Designing an antibody against the SGF29 C-terminal domain

This site on the C-terminal domain of human SAGA-associated factor 29 (SGF29) poses a mixed chemical problem. Loops rich in aspartate and glutamate lie beside tyrosines, prolines and aliphatic side chains, so a binder must cover nonpolar surface without leaving buried charges unpaired.

The target sequence: GDYVARPGDKVAARVKAVDGDEQWILAEVVSYSHATNKYEVDDIDEEGKERHTLSRRRVIPLPQWKANPETDPEALFQKEQLVLALYPQTTCFYRALIHAPPQRPQDDYSVLFEDTSYADGYSPPLNVAQRYVVACKEPKKK

The starting antibody Fv: VH: QVQLQESGPGLVKPSQTLSLTCSFSGFSLSTSGVGVGWIRQPSGKGLEWLAHIDSLNRKHYNPSLKSRLTISKDTSKNQVSLKITSVTAADTAVYFCAHIKVLFSKFDYWGQGTLVTVSS VL: DIQMTQSTSSLSASVGDRVTITCRASQSIDRFLNWYQQKPGKAVKLLIYYTSTLESGVPSRFSGSGSGTDYTLTISSLQQEDFATYFCQQGWTQTFTFGQGTKLEIK

Predicted structure:
């Protein structure tokens, strides 16, 4: 919508490799230009600290607080919902289905990552912190 | 069918730069969630990961060797290269390249390896 | 760096034996632990990833278990083709490390 992430905020950013597919990465906002409606973000990977200039639709701000399942259940993604989730210990987001939402604010999501190299097309369940799970508007794989 | 093959000089003199090339088929480094890495094994010893590179040109290096290592890719040629500067006898090893799936950090396909000897 | 230790460097066994190989991490790696098999003249082969998931085509006699810092690979009934060197590898960080290896030999 109308929200603009501030310098220093963590975001998921959709970048295109010079010779590859688009990929969602963990990045940090450097600035936003109202004249061009574009962000500058830095890739936070230790070796690939590259700056990208991206339109707003390529940037998804990460949640800044943990939703409480008891008081704000509608703020949580639900079982079988398609999301983008950060693969643990990496700086890349991948498509995943919610396996189980957190039962307490401090709990992680349990997610199933999409990958055709696995028998069911999905990984075994992995835990991902709430702040590293964002909405995915792409349709589920059949 | 995924296949990887290492090529290298066989013999390198001390203080020179060792250059290795991994040529592969059956996958592309343009695919997200995929990488290629280098692992070495001195005779009679274990495996030591050296570096890896992914489709976004992101690079990770073994911290103990980082100042001497450079990894690069040529996606159009299906090749990944590794350079190791200022070699010594301690760099004598069999060098493997391997396909990496980022999910679970698994090295699921390996080359047969190439021996590099550092000797006067 | 996360150090991976395989305390047994060599193990002798007979066909049909149950064999257990251990691997210890210097800190918790949250089950991001993979196992590999190396035979002379053959490519290194991934056996198990994420502690206990068998890679496609790996015989069911191989199994893995563990948590935190302590992990094991078990071969329930050793076959002739299983004599090889086995390595563990942590995948918790992007700076991967392998154990020193355990060589399984014919007794």
């Amino acid at each position: 919508g109308d929200y603009v992430a501030r310098p220093g905020d963590k975001v998921a950013a959709r970048v295109k490799a010079v010779d590859g597919d688009e990929q969602w990465i963990l990045a940090e906002v450097v600035s936003y230009s109202h004249a061009t409606n574009k962000y500058e973000v830095d890739d936070i990977d230790e070796e690939g600290k590259e700056r990208h200039t991206l339109s707003r639709r390529r940037v998804i701000p990460l949640p800044q607080w943990k939703a409480n399942p008891e008081t704000d259940p509608e703020a949580l993604f639900q079982k079988e919902q398609l999301v983008l989730a950060l693969y643990p210990q990496t700086t890349c987001f991948y498509r995943a289905l919610i396996h189980a939402p957190p039962q307490r604010p401090q709990d992680d999501y349990s997610v199933l990552f999409e990958d055709t190299s696995y028998a069911d097309g999905y990984s075994p369940p992995l835990n991902v912190a709430q702040r590293y799970v964002v909405a995915c508007k792409e349709p589920k794989k059949k | 069918q995924v296949q990887l093959q290492e090529s290298g000089p066989g013999l390198v003199k001390p203080s020179q730069t060792l250059s290795l090339t991994c040529s592969f088929s059956g996958f592309s480094l343009s695919t997200s969630g995929v990488g290629v890495g280098w692992i070495r094994q001195p005779s009679g010893k274990g495996l030591e990961w050296l570096a890896h590179i992914d489709s976004l040109n992101r690079k990770h290096y073994n911290p103990s060797l980082k100042s001497r290592l450079t990894i690069s890719k040529d996606t159009s040629k299906n090749q990944v290269s590794l350079k190791i500067t200022s070699v010594t006898a301690a760099d004598t090893a069999v060098y493997f390249c391997a396909h990496i799936k980022v999910l679970f950090s698994k090295f699921d396909y390996w080359g047969q390896g190439t021996l590099v000897t550092v000797s006067s | 760096d996360i150090q991976m230790t395989q305390s047994t460097s060599s193990l002798s066994a007979s066909v049909g034996d149950r064999v257990t190989i251990t691997c210890r991490a210097s800190q918790s790696i949250d089950r991001f632990l993979n196992w590999y098999q190396q035979k002379p003249g053959k490519a290194v082969k991934l056996l198990i990833y994420y502690t206990s998931t068998l890679e496609s085509g790996v015989p069911s006699r191989f199994s893995g278990s563990g948590s935190g810092t302590d992990y094991t690979l078990t071969i329930s009934s050793l076959q002739q083709e299983d004599f090889a060197t086995y390595f563990c590898q942590q995948g918790w960080t992007q700076t991967f490390t392998f154990g020193q290896g355990t060589k399984l030999e014919i007794k």

HC and LC mark the antibody's heavy and light chains, each numbered sequentially, and residues without a chain label belong to the target. All structures and effects described here come from computation, with nothing measured experimentally. Each variant is built on and compared with the baseline, the best design so far.

1. HC H60R with HC V102E is predicted to be tolerated, with little net change. In CDR-H2, arginine turns a hydrogen bond to D45 into a salt bridge. In CDR-H3, glutamate gives up valine's contact with Y87 but hydrogen-bonds to T90 and Y94. The cost of stripping water from the new charges may offset these bonds, and the baseline stays.

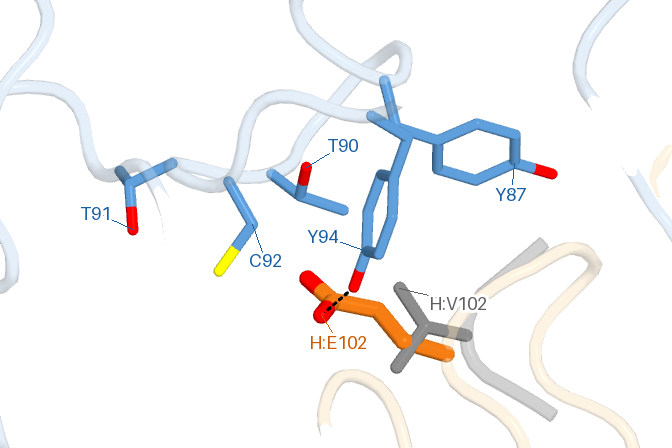
HC V102E near Y87, T90, C92 and Y94, with the old side chain in gray, the new one in orange and target residues in blue. Dashes in these pictures mark polar contacts in a single prediction; only those that persist from model to model count as bonds in the text.

2. HC S55Q, HC F104V and HC K106L bring a slight predicted gain. Glutamine keeps serine's hydrogen bond to Q23 and also reaches the backbone of D21. Valine gives up the ring's packing against Y118, S123, P124 and L126, while the backbone hydrogen bond to Y87 passes to HC L103. HC position 106 makes little contact before or after. The individual contributions are unresolved, and all three replacements enter the baseline.

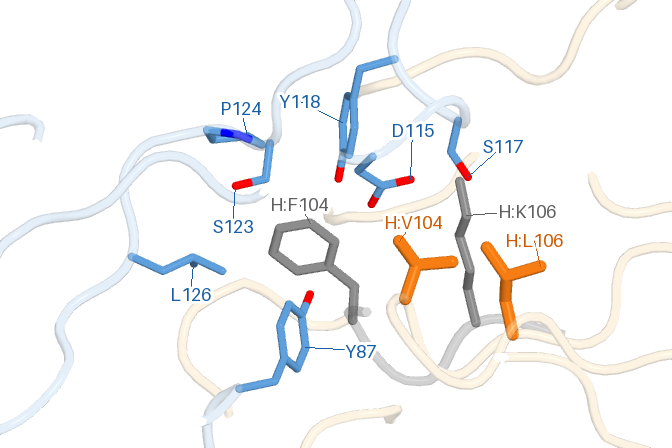
HC F104V and HC K106L, shown with Y87, Y118, P124 and L126.

3. With HC L56W, HC K101T and HC L103K, the modelled interface deteriorates sharply. In the baseline, HC L56 rests against V15, A17 and Q23, HC K101 hydrogen-bonds to S117, and HC L103 lies against Y87, Y94 and D115. The variant cannot be placed reliably, so crowding by tryptophan or burial of the new lysine remains conjecture.

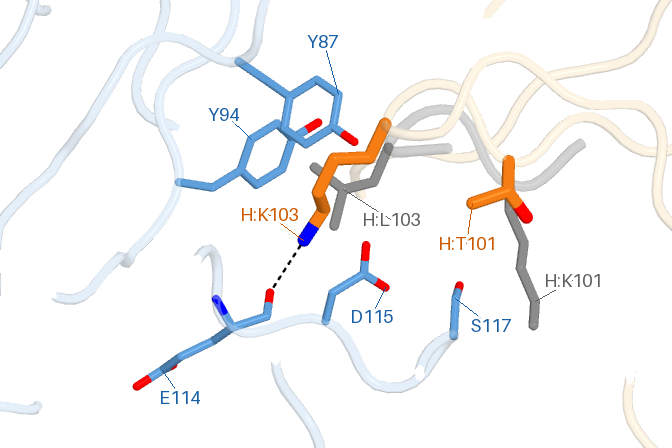
HC L103K and HC K101T with Y87, Y94, D115 and S117.

4. HC T31N with HC L103H is predicted to diminish binding. HC position 31 only grazes D21 either way. Histidine retains leucine's contacts and adds a hydrogen bond to D115, so its contacts do not explain the loss. A polar ring may be less suited to the space beside Y87 and Y94.

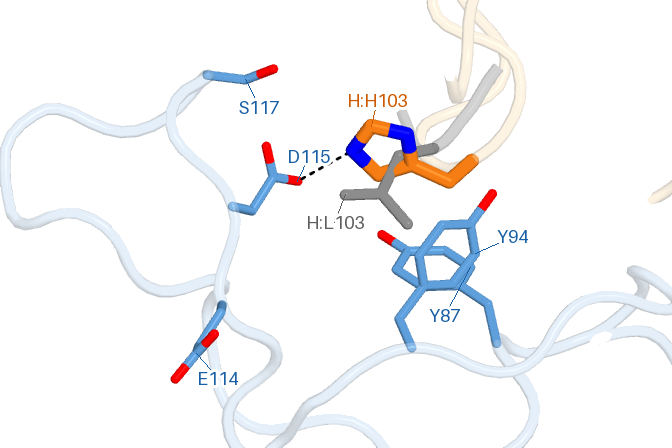
HC L103H beside Y87, Y94 and D115.

5. The reversions HC Q55S and HC V104F, together with LC E55Q, give a predicted loss. Serine forfeits the hydrogen bonds to D21 and Q23. Phenylalanine recovers its earlier packing, but HC L103 loses its Y94 contact and its backbone bond to Y87. LC position 55 makes no lasting contact in either form, which suggests that the HC replacements matter more.

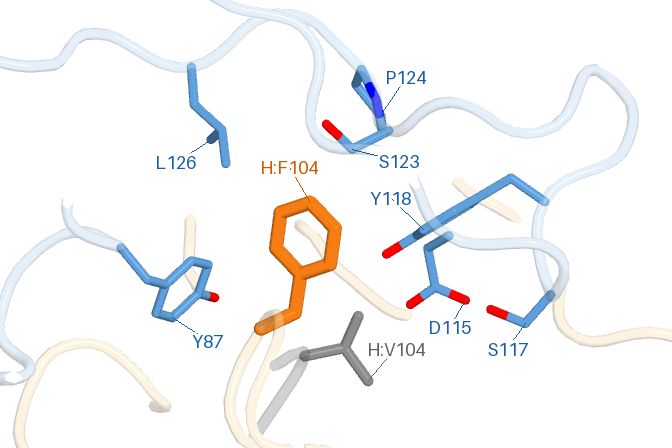
HC V104F with Y87, Y118, S123, P124 and L126.

6. HC Y61N leaves predicted binding about the same and is not carried forward. Tyrosine leans on E47, whereas asparagine has no consistent target partner, so this CDR-H2 contact appears dispensable.

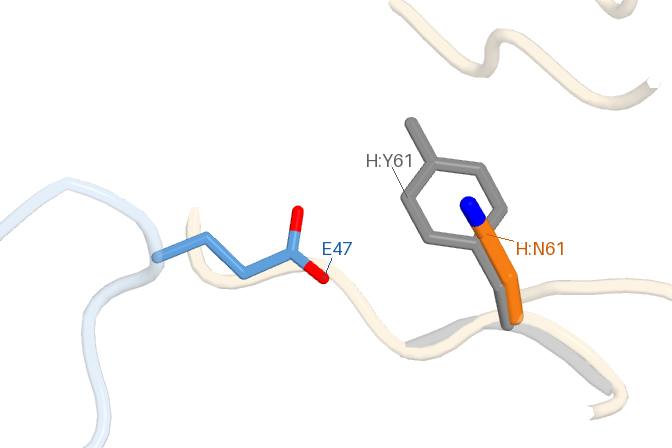
HC Y61N and target residue E47.

7. HC R58L is predicted to be severely damaging. The CDR-H2 arginine forms salt bridges with D43 and D45 and hydrogen-bonds to T91. A leucine side chain can do neither, and the variant has no dependable modelled orientation on the target. This lone replacement suggests that the arginine anchors the antibody to the acidic patch.

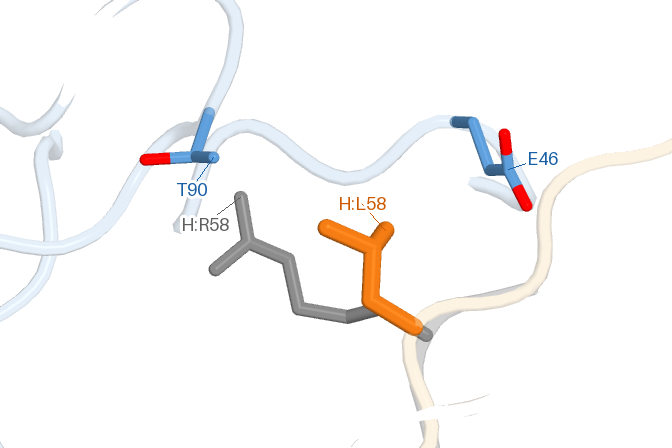
HC R58L with E46 and T90, the old binder superimposed on the new pose.

8. HC K101Y with HC V102F is predicted to boost binding. Where lysine hydrogen-bonds to S117, tyrosine bonds to D115 and lies against both residues. Phenylalanine only brushes Y87, from a position where valine by now has no steady contact. Fuller coverage of the D115 loop may help, though neither replacement can be credited separately. Both join the baseline.

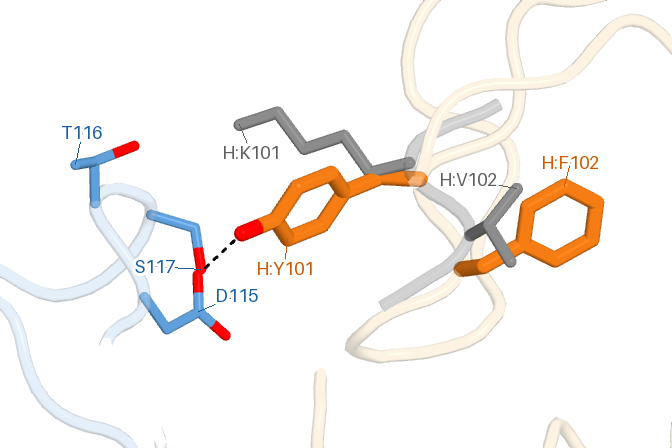
HC K101Y and HC V102F with D115, T116 and S117.

9. HC L103Y, HC V104I and LC Y50I produce a large predicted loss. They enlarge the residue against Y87 and Y94, lengthen its lightly engaged neighbor, and remove the LC ring that covers P124 and L126. The resulting structure is too uncertain to show which change is responsible.

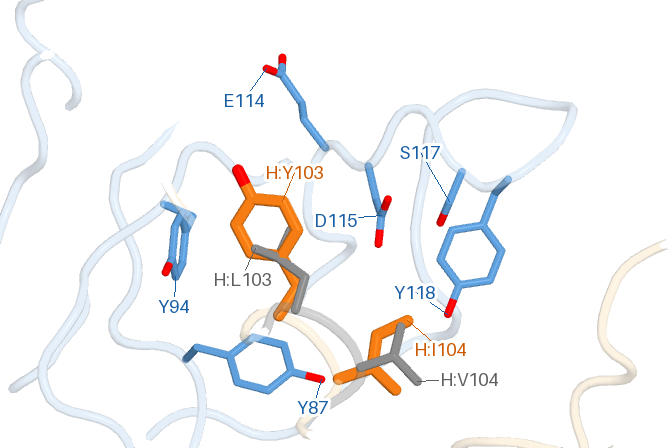
HC L103Y and HC V104I with Y87, Y94, D115 and Y118.

10. With HC S30N, HC Y101H and LC Y49P, the modelled interaction gets much weaker. Asparagine adds a hydrogen bond to the D19 backbone, and histidine bonds to both D115 and S117. Proline, however, loses the tyrosine's bond to the S117 backbone and its packing against S117 and Y118, and it may distort the framework. Elsewhere, HC R58 loses its salt bridge to D43. These losses plausibly outweigh the new bonds.

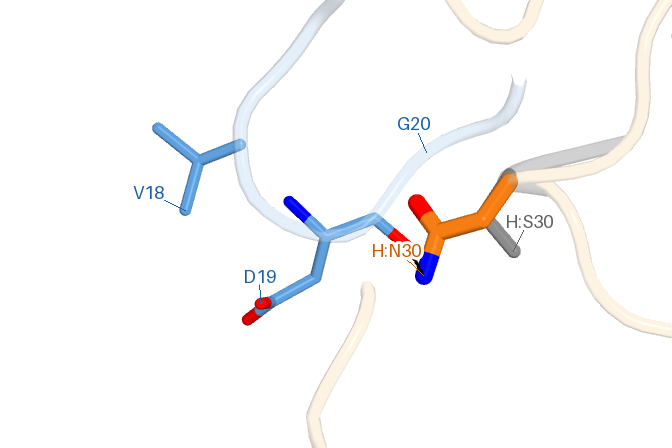
HC S30N beside V18, D19 and G20.

11. HC L103V is predicted to diminish binding greatly. Valine keeps the contacts with Y87 and Y94 but no longer reaches D115, and the bond between HC Q55 and Q23 also disappears. Both side chains are nonpolar, so leucine's length and shape seem to matter.

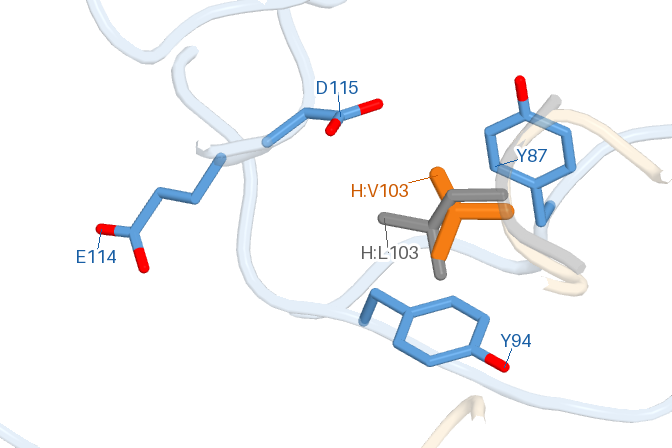
HC L103V with Y87, Y94, E114 and D115.

12. HC H60Y, HC L103T and LC Y49I are together predicted to be highly damaging. Tyrosine preserves the hydrogen bond to D45. Threonine lets go of Y87 and Y94, lying against D115 and Y118, while isoleucine keeps Y118 but loses S117. The result fits a preference for leucine at HC position 103, although the other replacements may contribute.

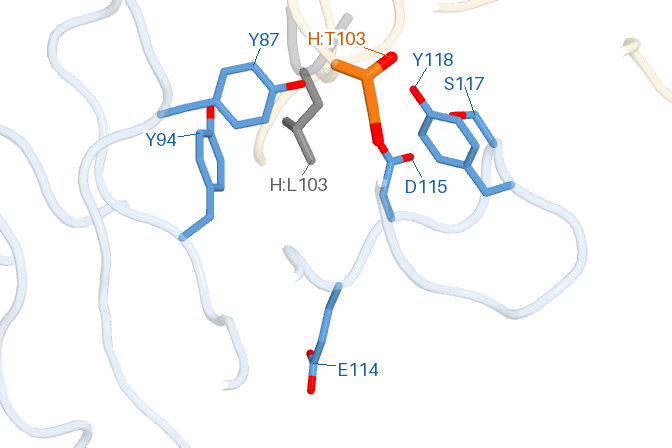
HC L103T with Y87, Y94, D115 and Y118.

13. HC S32G with LC W92Y makes the modelled interaction weaker. Glycine retains the backbone hydrogen bond to D21 but loses serine's contact with Q23. In CDR-L3, tyrosine gains a hydrogen bond to Q89 but does not cover P88 as tryptophan does. Reduced packing at either site could account for the loss.

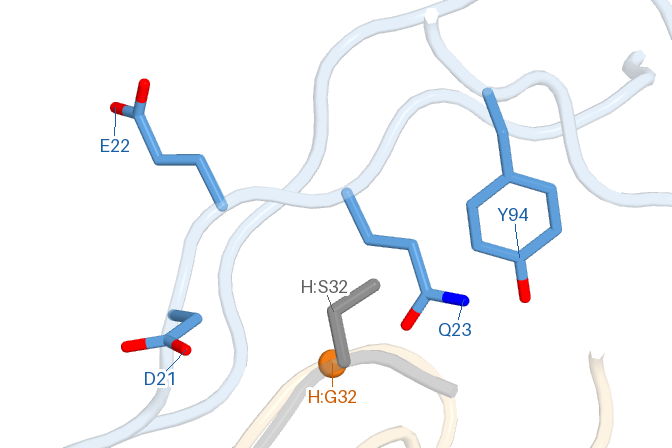
HC S32G with D21, E22, Q23 and Y94.

14. HC V104F on its own causes a large predicted loss. Valine scarcely meets the target, and the ring now packs only against Y118, without its earlier reach to P124 and L126. Meanwhile HC L103 loses contact with D115. In this baseline, the added bulk may push the neighboring leucine out of position.

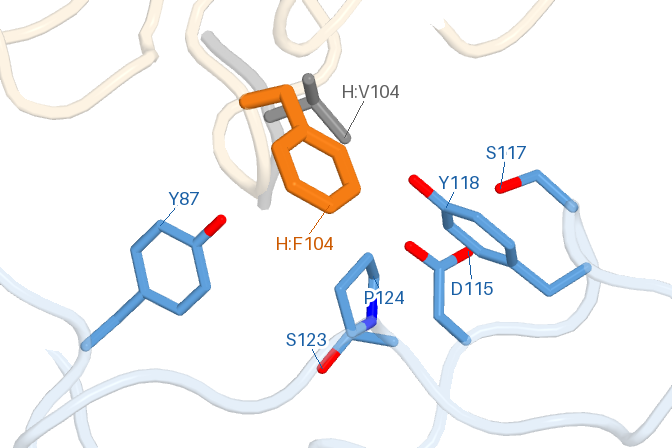
HC V104F with Y87, D115, S117 and Y118.

15. HC Y101R is predicted to be slightly advantageous and enters the baseline. Arginine hydrogen-bonds to S117 and gives up tyrosine's contacts with D115. Elsewhere, HC R58 regains its salt bridge to D45 and HC L56 touches A17. The local contacts do not readily explain the gain, since the original lysine also offers a positive charge and a bond to S117.

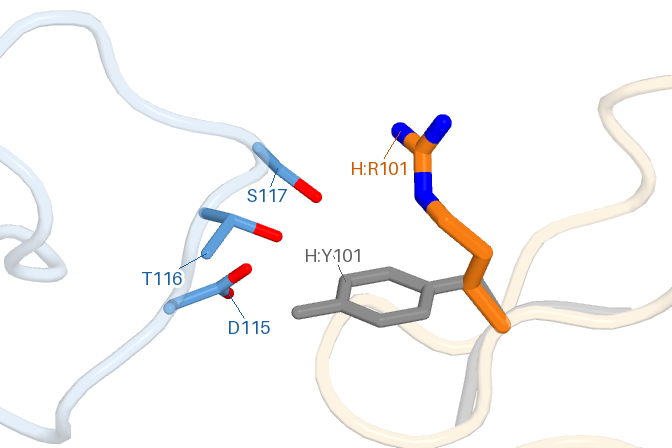
HC Y101R beside D115, T116 and S117.

16. HC K59R is predicted to be tolerated, without a clear benefit, so lysine stays. Lysine rests against E47, while arginine only skims D45 and E47, and some LC contacts with P88 and Y118 lapse. Neither side chain forms a salt bridge, which suggests a peripheral role.

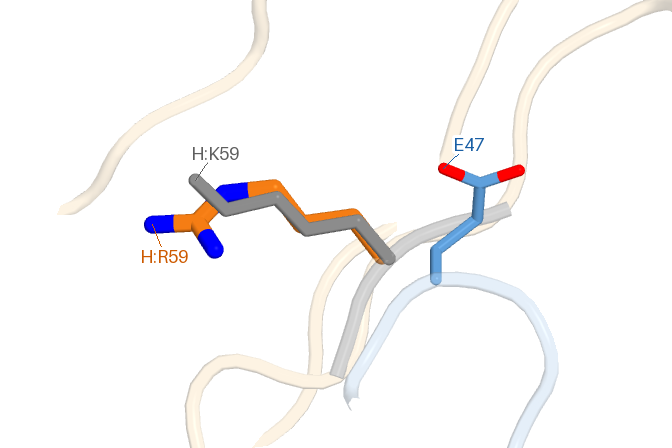
HC K59R and target residue E47.

The best design overall is variant 15, which carries HC S55Q, HC K101R, HC V102F, HC F104V and HC K106L. It shows a large predicted gain over the start, and its interface is modelled with confidence.

Its sequence: VH: QVQLQESGPGLVKPSQTLSLTCSFSGFSLSTSGVGVGWIRQPSGKGLEWLAHIDQLNRKHYNPSLKSRLTISKDTSKNQVSLKITSVTAADTAVYFCAHIRFLVSLFDYWGQGTLVTVSS VL: DIQMTQSTSSLSASVGDRVTITCRASQSIDRFLNWYQQKPGKAVKLLIYYTSTLESGVPSRFSGSGSGTDYTLTISSLQQEDFATYFCQQGWTQTFTFGQGTKLEIK

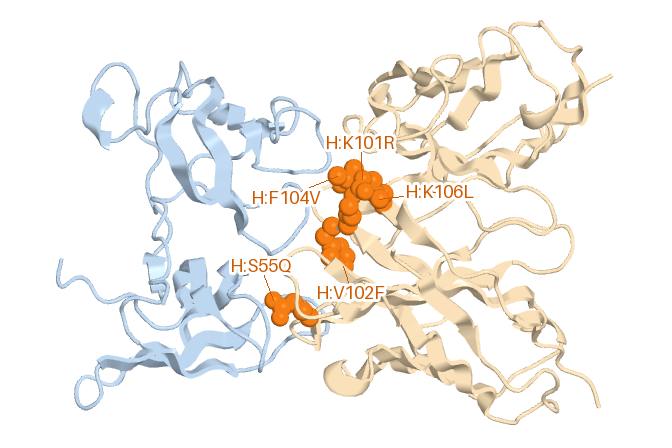
The whole final complex, with the target in pale blue, the binder in pale orange and side chains that differ from the start as orange spheres.

The predictions favor two main anchors: arginine at HC 58, pairing with D43 and D45 and bonding to T91, and leucine at HC 103, fitted against Y87, Y94 and D115. Beside that leucine, they prefer a compact valine at HC 104 and, narrowly over tyrosine, an arginine at HC 101 that reaches S117.

The supporting positions are less certain, because they change only in combination. The favored design offers hydrogen bonds from HC S30, HC S32 and HC Q55 to the D21–Q23 stretch, with nonpolar HC L56 against V15 and A17. Aromatic LC Y49, LC Y50 and LC W92 cover Y118, the P124–L126 stretch and P88, respectively. HC positions 59 to 61 appear more permissive.

The predictions argue against swapping HC R58 for a nonpolar residue, shortening HC L103 or crowding it with a ring at HC 104. More tentatively, they disfavor a polar residue at HC 103 and the trimming of LC aromatics. Extra hydrogen bonds should not be expected to make up for a disturbed anchor.